Scientist: The target is ribosome-binding factor A from an unclassified Candidatus Omnitrophota bacterium: MATDKRCLRVAEFIRQEAAQVLQRLDNPDNQFFTITRVKVKKDLKSAIIYFSVLGGEEEKNETLSYLEEVSSYLRREIGKGMHIRYIPELYFRFDPSIEGSARIAELLKMAKK

The starting design is a 94-residue minibinder: QKEKKKKKKKRKLLKNFYKIFEKLFKEFKESKDPSYVDYFLAFASSVYKDVSAPHRKLFKQLFQVFQNYANADESKKEKYKKKFESLIKEALKQ

Backbone model:
């Protein structure tokens, strides 16, 4: 079992590398998302990559399908920079938390003035 | 008469959306806080269905340029800044 500190370091590494690799792939149909956060389990065998999308339910589903399609490639590229024997399996989830934030509510109020 | 007032109100709201995009881009440039990329995406998504298809396309283009600016080397940042400003000018002409 890895320490919390090690899990956080691995998660931040995965977040940065995933964002960079995905930027290089240049998929116009799925370029309208961002990686928001990553959680790595304490056994370091799995990681959940959270994402947000510009659009509605159709765009969310399309982006999830794309991320799953490139998952093996993404895992391989991330593994090139890691100094551990096993590269975590990658799982993807939509991150709903930012859209409902107080910050977005404030911006919406400003737009309606 | 009422249709004209309704169109003017919609145009003002649309201009305000693009002013919010400009505000977020400016604040990102000043703070360099990557959270502003997330705020841009979330705000654009929140109003996405309130605008016509041409403006939805411009939202996507603005997000792409904003993200490219955020990830770019210093040597390329001016290119993306100018592209962002050009897209805003194009959007406000409509």
């Amino acid at each position: 079992m890895a320490t919390d500190k090690r899990c956080l370091r691995v998660a931040e590494f995965i977040r940065q590398e995933a964002a960079q690799v995905l930027q290089r792939l240049d998929n116009p149909d799925n370029q309208f998302f961002t990686i928001t956060r990553v959680k790595v389990k304490k056994d370091l065998k799995s990681a959940i990559i959270y994402f947000s999308v510009l659009g509605g339910e159709e765009e969310k589903n399309e982006t999830l399908s794309y991320l799953e399609e490139v998952s093996s490639y993404l895992r391989r590229e991330i593994g090139k920079g890691m100094h551990i024997r096993y590269i975590p399996e990658l799982y993807f989830r939509f991150d709903p938390s930012i859209e409902g934030s107080a910050r977005i509510a404030e911006l919406l109020k400003m737009a309606k003035k | 008469q009422k249709e004209k007032k309704k169109k003017k109100k919609k145009r003002k709201l649309l201009k305000n959306f693009y002013k919010i995009f400009e505000k977020l881009f400016k604040e990102f440039k000043e703070s360099k806080d990557p959270s502003y990329v997330d705020y841009f995406l979330a705000f654009a998504s929140s109003v996405y269905k309130d605008v016509s298809a041409p403006h939805r396309k411009l939202f996507k283009q603005l997000f792409q340029v904003f993200q490219n600016y955020a990830n770019a080397d210093e040597s390329k940042k001016e290119k993306y800044k100018k592209k962002f400003e050009s897209l805003i000018k194009e959007a406000l002409k409509q």

How does it sit?

Colleague: The structures come from a model, and every outcome is computed from them rather than measured. The binder's first helix lies along the target's C-terminal helix, around Leu107 and Ala111. Its second helix reaches from there to the target's strands, setting binder Leu41 among them. Its third covers target Phe32 and Phe33 and hydrogen-bonds to target Gln23.

Scientist: How would you rate binder Leu41 to Tyr? The leucine nestles against target Phe33, Thr34, Ser52, Val53 and Leu54.

Colleague: Harmful, most likely, so the starting design remains the running best. The tyrosine reaches target Phe32 and bonds to the Ser52 backbone, but leaves Val53 and Leu54, and the pose shifts. The ring probably fits this site poorly.

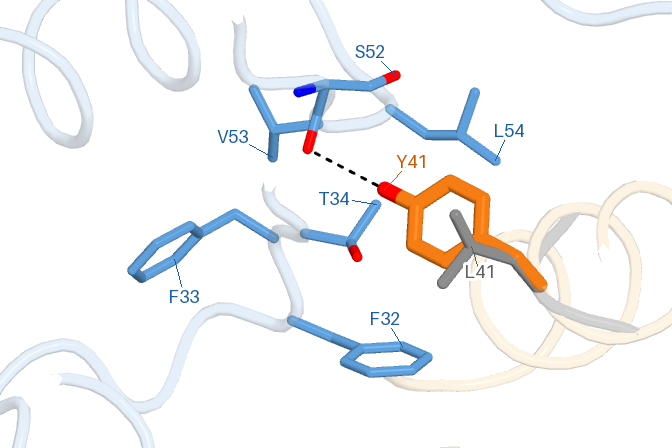
Binder Leu41 to Tyr, with the old binder laid onto the new pose, the old side chain gray, the new one orange, and target residues including Phe32 and Ser52 blue. In every panel, a dashed line is a polar contact in that particular model; the text follows the consensus of the predictions, so the two can differ.

Scientist: What's the verdict on binder Asp38 to Ile with Asn71 to Tyr? The aspartate, in the second helix, touches target Ile98; the asparagine, in the third, bonds to target Gln23.

Colleague: Very favourable: predicted binding improves greatly, and both changes carry forward. The isoleucine spans target Thr36 and Ile98, while the tyrosine lies across target Ala19, Gln20 and Gln23. Both plausibly bury more surface, though their shares can't be separated here.

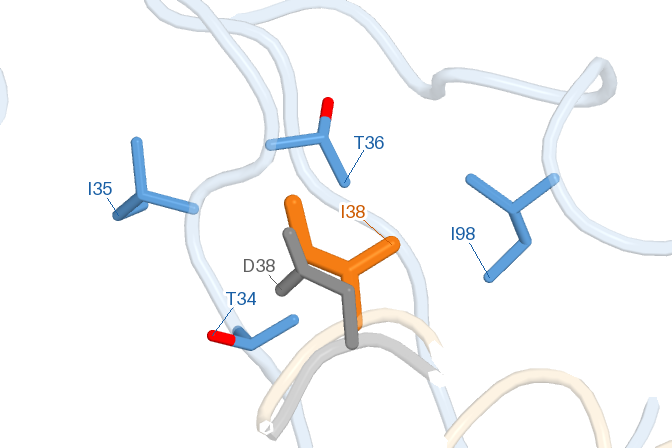
Binder Asp38 to Ile, with target Thr36 and Ile98.

Scientist: Do binder Leu13 to Phe and Phe59 to Leu undermine the running best? The leucine rests on target Ala111 and Lys112; the phenylalanine only grazes target Leu54.

Colleague: Yes, predicted binding weakens, and both are dropped. The new residues keep the same neighbours, but binder Asn68 loses its bond to target Gln23, and binder Tyr71 leaves target Gln20. Contacts at the changed positions don't explain it.

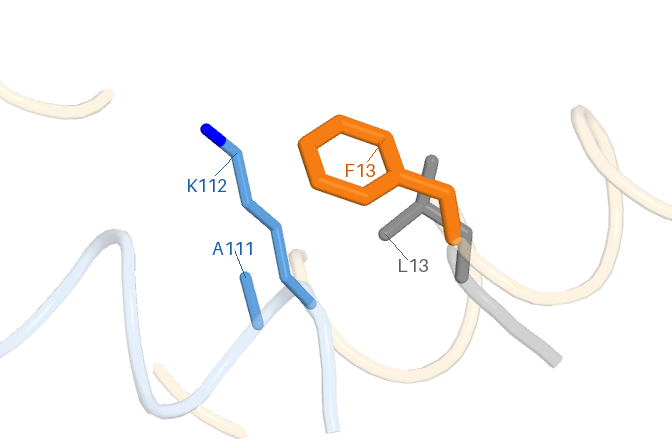
Binder Leu13 to Phe, beside target Ala111 and Lys112.

Scientist: Rate binder Ser45 to Asn, in the second helix. The serine bonds to the backbone of target Val53 and touches Glu99.

Colleague: Beneficial, most likely, and it joins the running best. The asparagine keeps that bond, adds others to the target's Gly55 backbone and Glu99, and meets Leu54. Its longer amide can both donate and accept hydrogen bonds, which seems to suit the backbone where this strand ends.

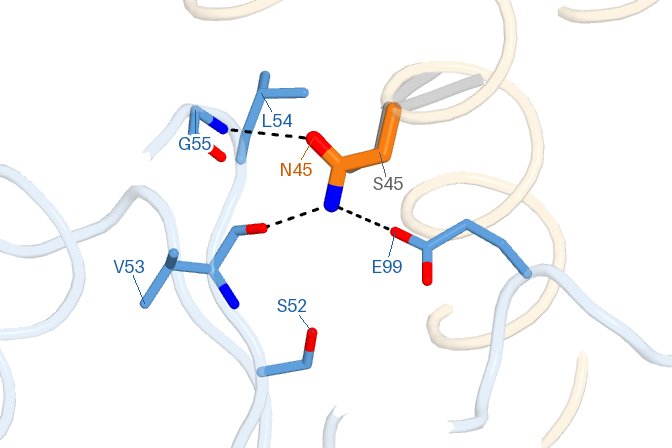
Binder Ser45 to Asn, with target Val53, Gly55 and Glu99.

Scientist: What's the verdict on binder Ile38 to Arg, Val47 to Ile and Lys60 to Leu? On the target, the isoleucine touches Thr36 and Ile98, the valine skims Leu108, and the lysine lies against Phe32 and Leu54.

Colleague: Unfavourable, with much weaker predicted binding; none is kept. Those contacts persist, but the arginine comes close to target Arg15. Repulsion between positive charges is a reasonable suspect, although the other changes may contribute.

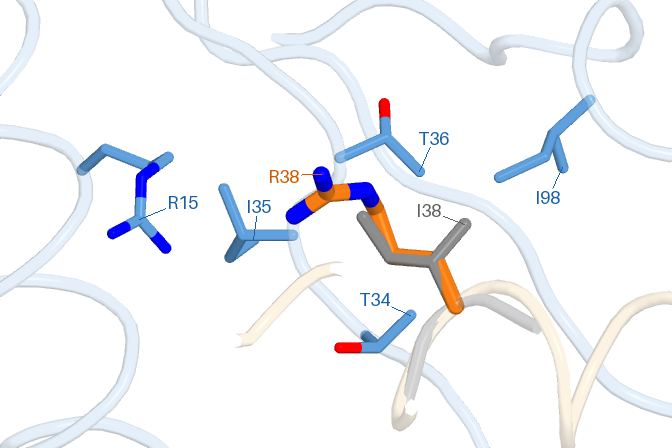
Binder Ile38 to Arg, with target Arg15, Thr36 and Ile98.

Scientist: Do binder Gln67 to Lys and Ala72 to Arg undermine anything? The glutamine, in the third helix, bonds to target Thr34 and the Phe33 backbone; the alanine, in a loop, hardly reaches target Gln23.

Colleague: No, the candidate is predicted to keep pace, and the running best stands. The lysine keeps the backbone bond but loses target Thr34, and both new residues touch target Gln23. Gains and losses may cancel.

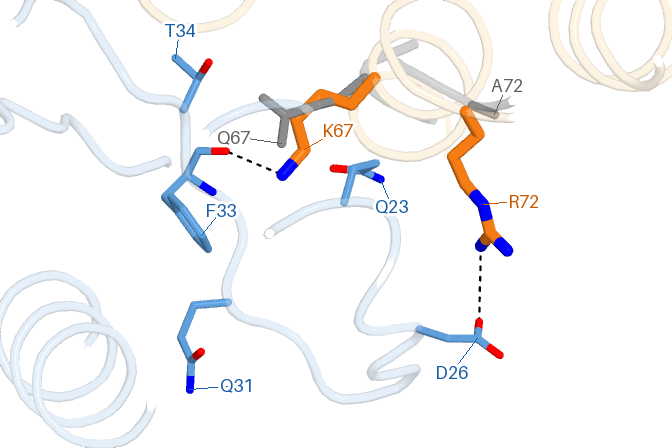
Binder Gln67 to Lys and Ala72 to Arg, near target Gln23, Phe33 and Thr34.

Scientist: Rate binder Leu41 to Trp. The leucine now contacts target Thr34, Ser52, Val53, Leu54 and Ile98.

Colleague: Very harmful, most likely, so leucine stays. The tryptophan reaches target Phe32 and Phe33 and bonds to Ser52, but binder Asn45 loses its backbone bonds to target Val53 and Gly55. The bulky ring appears to gain contact at its neighbour's expense.

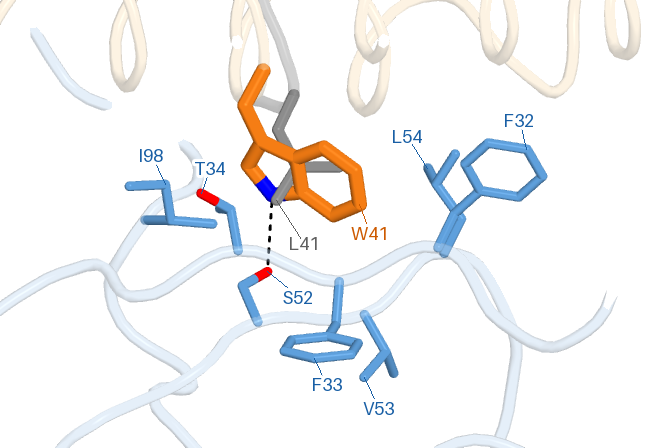
Binder Leu41 to Trp, among target Phe32, Phe33, Ser52 and Val53.

Scientist: And the verdict on binder Phe59 to Arg with Tyr71 to Lys? The phenylalanine brushes target Leu54, and the tyrosine covers target Ala19, Gln20 and Gln23.

Colleague: Strongly unfavourable in the prediction, and neither is kept. The model finds no reliable placement for this binder, so there are no new contacts to interpret. Losing the tyrosine's broad face could matter, but that is conjecture.

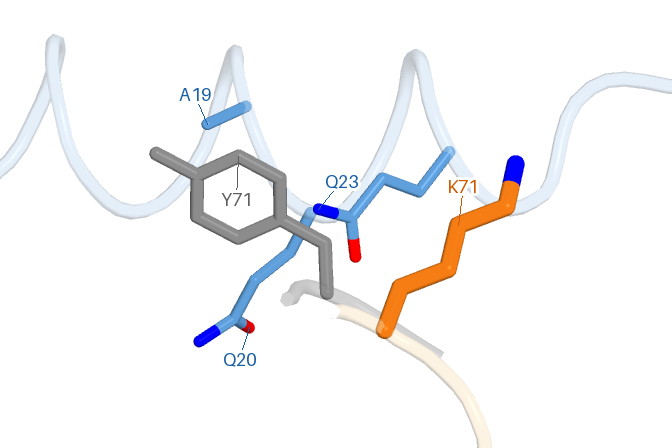
Binder Tyr71 to Lys, with target Ala19, Gln20 and Gln23.

Scientist: Do binder Ser35 to Trp, Asn45 to Tyr and Asn68 to Ser undermine the running best? Ser35 has no lasting target contact, Asn45 bonds to target Val53, Gly55 and Glu99, and Asn68 to target Gln23.

Colleague: Yes, predicted binding falls sharply, and all are discarded. The tryptophan finds no steady partner, and the new serine keeps the bond to target Gln23. The new tyrosine bonds to target Gly55 and Glu99 but not Val53, while binder Tyr71 leaves target Gln23. A ring may be too bulky at position 45, though that change isn't isolated.

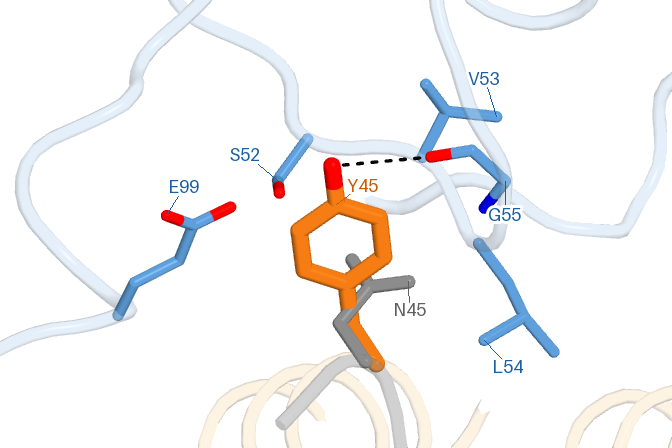
Binder Asn45 to Tyr, beside target Val53, Gly55 and Glu99.

Scientist: Rate binder Lys12 to Arg with Leu41 to Ile. The lysine just reaches target Lys113; the leucine sits on the strands around target Thr34 and Val53.

Colleague: Neutral, most likely, so neither is adopted. The arginine stays peripheral. The isoleucine keeps the strand contacts and exchanges target Ile98 for Phe33, suggesting that the site accepts another aliphatic side chain of leucine's size.

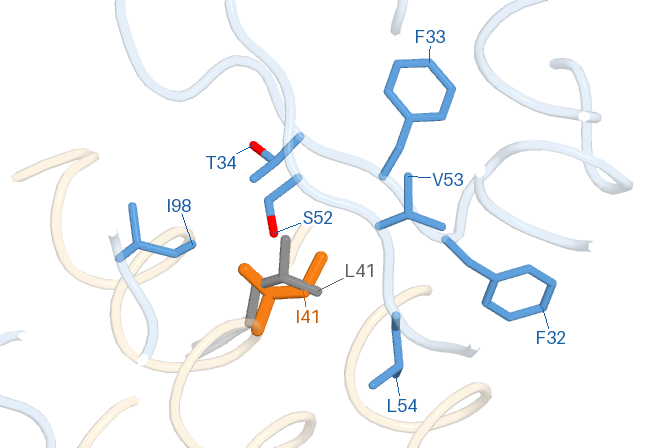
Binder Leu41 to Ile, with target Phe33, Thr34, Val53 and Ile98.

Scientist: What's the verdict on binder Leu24 to Tyr and Phe63 to Thr? The leucine, in the first helix, meets target Leu107; the phenylalanine, in the third, leans on target Phe32 and Phe33.

Colleague: Unfavourable, with far weaker binding expected; both are dropped. The tyrosine keeps target Leu107 and bonds to Arg103, but the first helix loses contact with target Met110. The threonine leaves both target phenylalanines and only grazes Leu54. Breaking up that aromatic cluster is a plausible cost, though either change could be responsible.

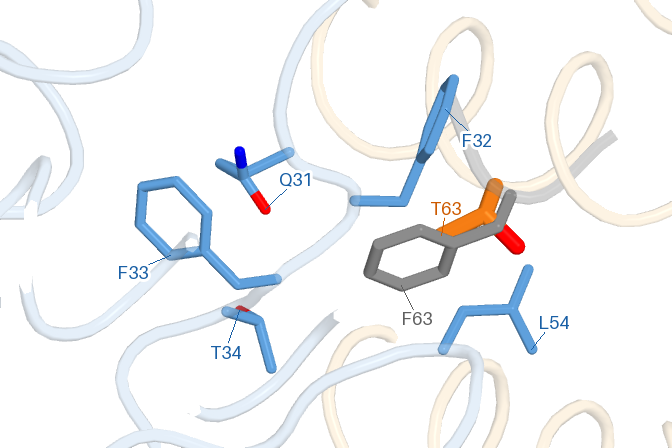
Binder Phe63 to Thr, with target Phe32, Phe33 and Leu54.

Scientist: Does binder Tyr39 to Glu undermine what the second helix does well? The tyrosine rests against target Arg103.

Colleague: No, it keeps pace in the prediction, without displacing the running best. The glutamate forms a salt bridge with target Arg103, but binder Lys23 now sits near that same positive charge, and some contacts elsewhere disappear. These costs, or that of stripping water from the glutamate, may offset the bridge.

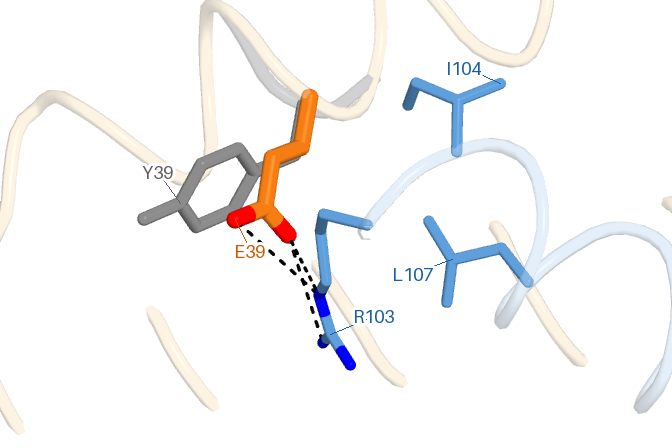
Binder Tyr39 to Glu, beside target Arg103.

Scientist: Rate binder Gln1 to Pro, Leu13 to Phe and Gln67 to Tyr. Gln1 has no stable partner, Leu13 touches target Ala111 and Lys112, and Gln67 bonds to target Phe33 and Thr34.

Colleague: Beneficial, most likely, and all three enter the running best. The proline stays free, and the phenylalanine keeps the leucine's neighbours. The tyrosine bonds to the backbone of target Ala19 and lies against Ala19, Gln23 and Thr34. Bridging the target's helix and strand may explain the gain, but the credit belongs to the set.

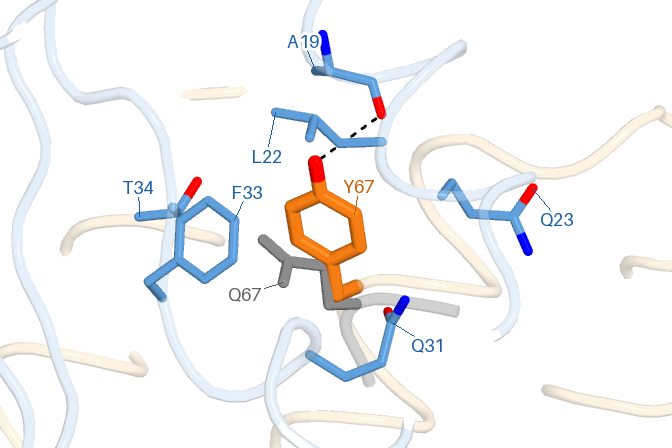
Binder Gln67 to Tyr, with target Ala19, Gln23 and Thr34.

Scientist: What's the verdict on binder Gln64 to Ser, Tyr71 to Ala and Ala72 to Gln? Gln64 touches target Gln31, and Ala72 skims target Gln23. Tyr71 covers target Ala19, Gln20 and Gln23, and now also bonds to Arg15.

Colleague: Very unfavourable: modelled binding is much weaker, so none stays. The serine leaves target Gln31 and scarcely reaches Pro28, while binder positions 71 and 72 merely brush target Gln23. The shortened side chains probably leave useful surface uncovered.

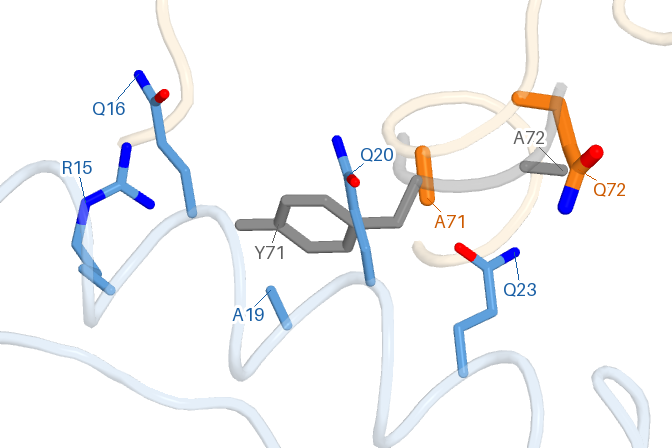
Binder Tyr71 to Ala and Ala72 to Gln, with target Arg15, Ala19 and Gln23.

Scientist: Do binder Ala42 to Leu, Ser46 to Ala and Phe59 to Leu undermine the running best? Ala42 contacts target Ile98, Glu99 and Ile104, Ser46 meets target Leu108, and Phe59 grazes target Leu54.

Colleague: Yes, predicted binding is weaker, and they are set aside. Positions 46 and 59 keep their neighbours, but binder Leu42 and Asn45 both lose target Glu99. The larger residue may disturb that corner, though the contacts don't establish which change hurts.

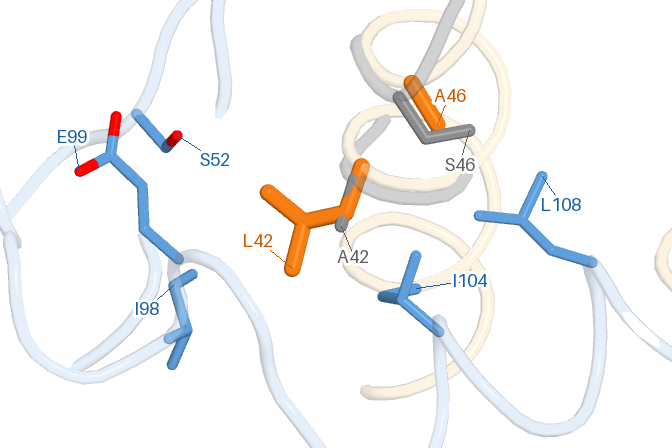
Binder Ala42 to Leu and Ser46 to Ala, with target Glu99, Ile104 and Leu108.

Scientist: Rate binder Tyr71 to Ile alone. That replaces the ring lying over target Ala19, Gln20 and Gln23 and bonding to Arg15.

Colleague: Very harmful, most likely, so tyrosine stays. The isoleucine touches only target Gln23. Binder Tyr67 also stops resting on target Ala19, and binder Asn68 loses its bond to target Gln23. Hydrophobicity alone seems insufficient; the tyrosine's reach, flat face and hydroxyl may all help.

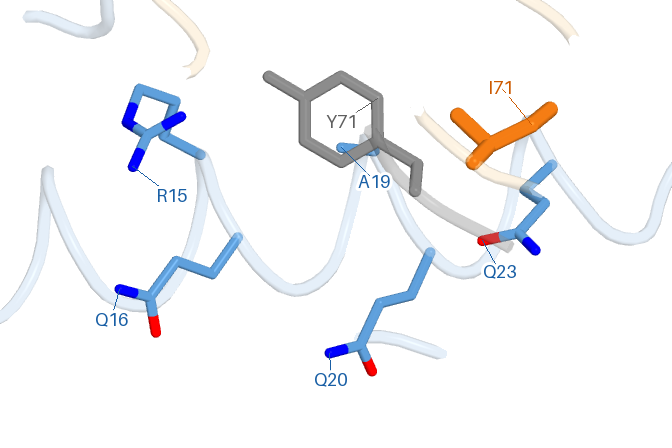
Binder Tyr71 to Ile, with target Arg15, Ala19, Gln20 and Gln23.

Scientist: What's the verdict on binder Leu41 to Gln, Phe43 to His and Tyr67 to Phe? Leu41 sits on the target's strands, Phe43 on target Leu107 and Leu108, and Tyr67 across target Ala19, Gln23 and Thr34.

Colleague: Unfavourable, with a large predicted loss; all are rejected. The glutamine bonds to target Ser52 and the Val53 backbone, but leaves Thr34. The histidine makes only glancing contact with target Ile104 and Leu107, and the new phenylalanine retains just target Gln23. The added hydrogen bonds apparently can't repay the combined losses.

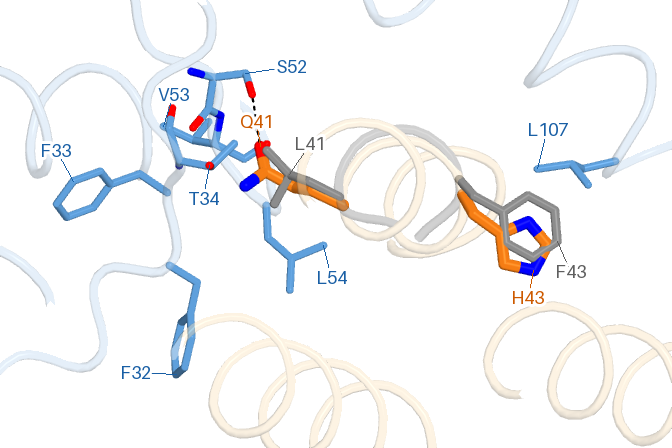
Binder Leu41 to Gln and Phe43 to His, with target Ser52, Val53 and Leu107.

Scientist: Does binder Tyr36 to Leu undermine anything? This second-helix tyrosine lightly brushes target Arg103.

Colleague: No, it is expected to keep pace, and the running best is unchanged. The leucine has no persistent target contact. Although binder Asn45 loses its bond to target Val53, position 36 seems to contribute little.

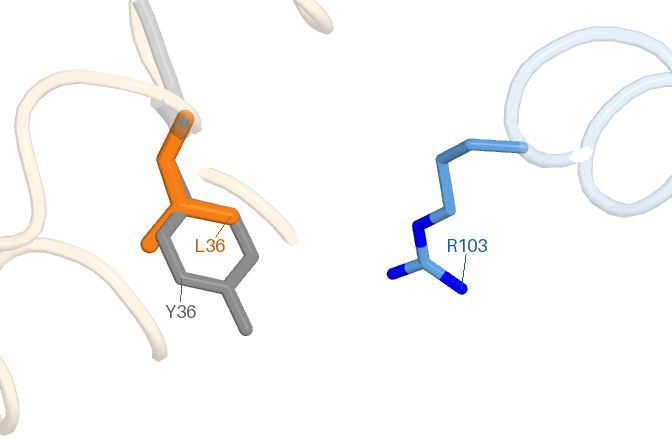
Binder Tyr36 to Leu, with target Arg103.

Scientist: Rate binder Pro34 to Thr with Ala42 to Leu. The proline touches target Arg15; the alanine meets target Ile98, Glu99 and Ile104.

Colleague: Neutral, most likely, so neither carries forward. The threonine bonds to target Arg15 and Gln16, while binder Leu42 and Asn45 again lose target Glu99. Either the new bonds compensate or the leucine costs little by itself.

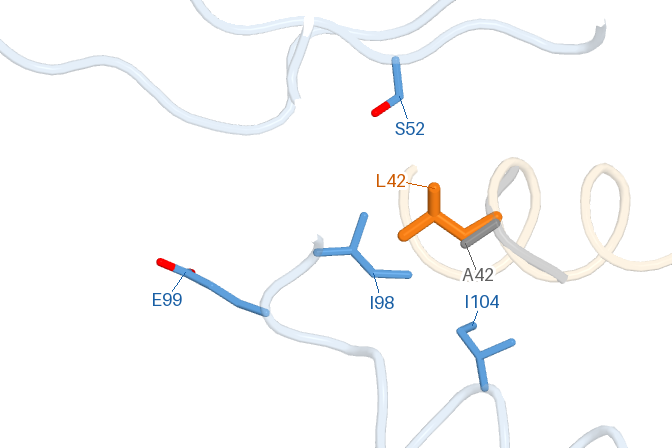
Binder Ala42 to Leu, with target Ile98, Glu99 and Ile104.

Scientist: Which design is best overall?

Colleague: The binder carrying Gln1 to Pro, Leu13 to Phe, Asp38 to Ile, Ser45 to Asn, Gln67 to Tyr and Asn71 to Tyr: PKEKKKKKKKRKFLKNFYKIFEKLFKEFKESKDPSYVIYFLAFANSVYKDVSAPHRKLFKQLFQVFYNYAYADESKKEKYKKKFESLIKEALKQ

Its interface is confidently modelled, and its predicted binding is far better than the starting design's.

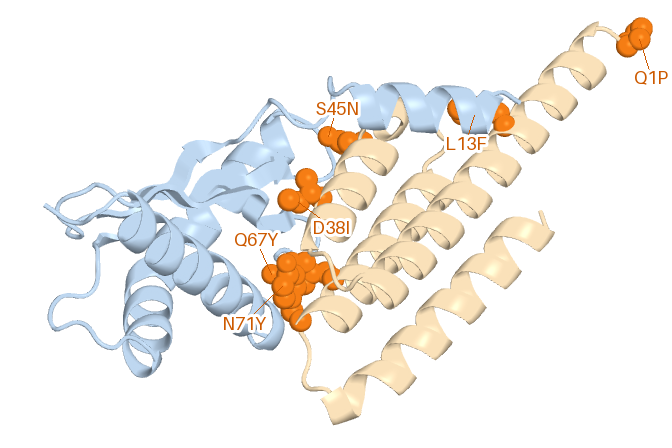
The whole final complex, with the target pale blue, the binder pale orange, and side chains that differ from the start as orange spheres.

Scientist: So what does this target want from a binder?

Colleague: The predictions favour tyrosine at binder position 71, over the target helix around Ala19; a leucine-sized aliphatic residue at 41, on the strands; and asparagine at 45, bonding to target backbone. Single changes support those choices. Grouped changes also suggest isoleucine at 38, tyrosine at 67, and phenylalanines at 43 and 63 against the target's hydrophobic patches.

They disfavour large rings at binder position 41 and replacing the tyrosine at 71. Less certainly, they argue against a ring at 45, positive charge at 38 near target Arg15, and giving up hydrophobic contact for extra hydrogen bonds. The favoured side chains cover more of the target while leaving binder Leu41, Asn45 and Tyr71 well seated.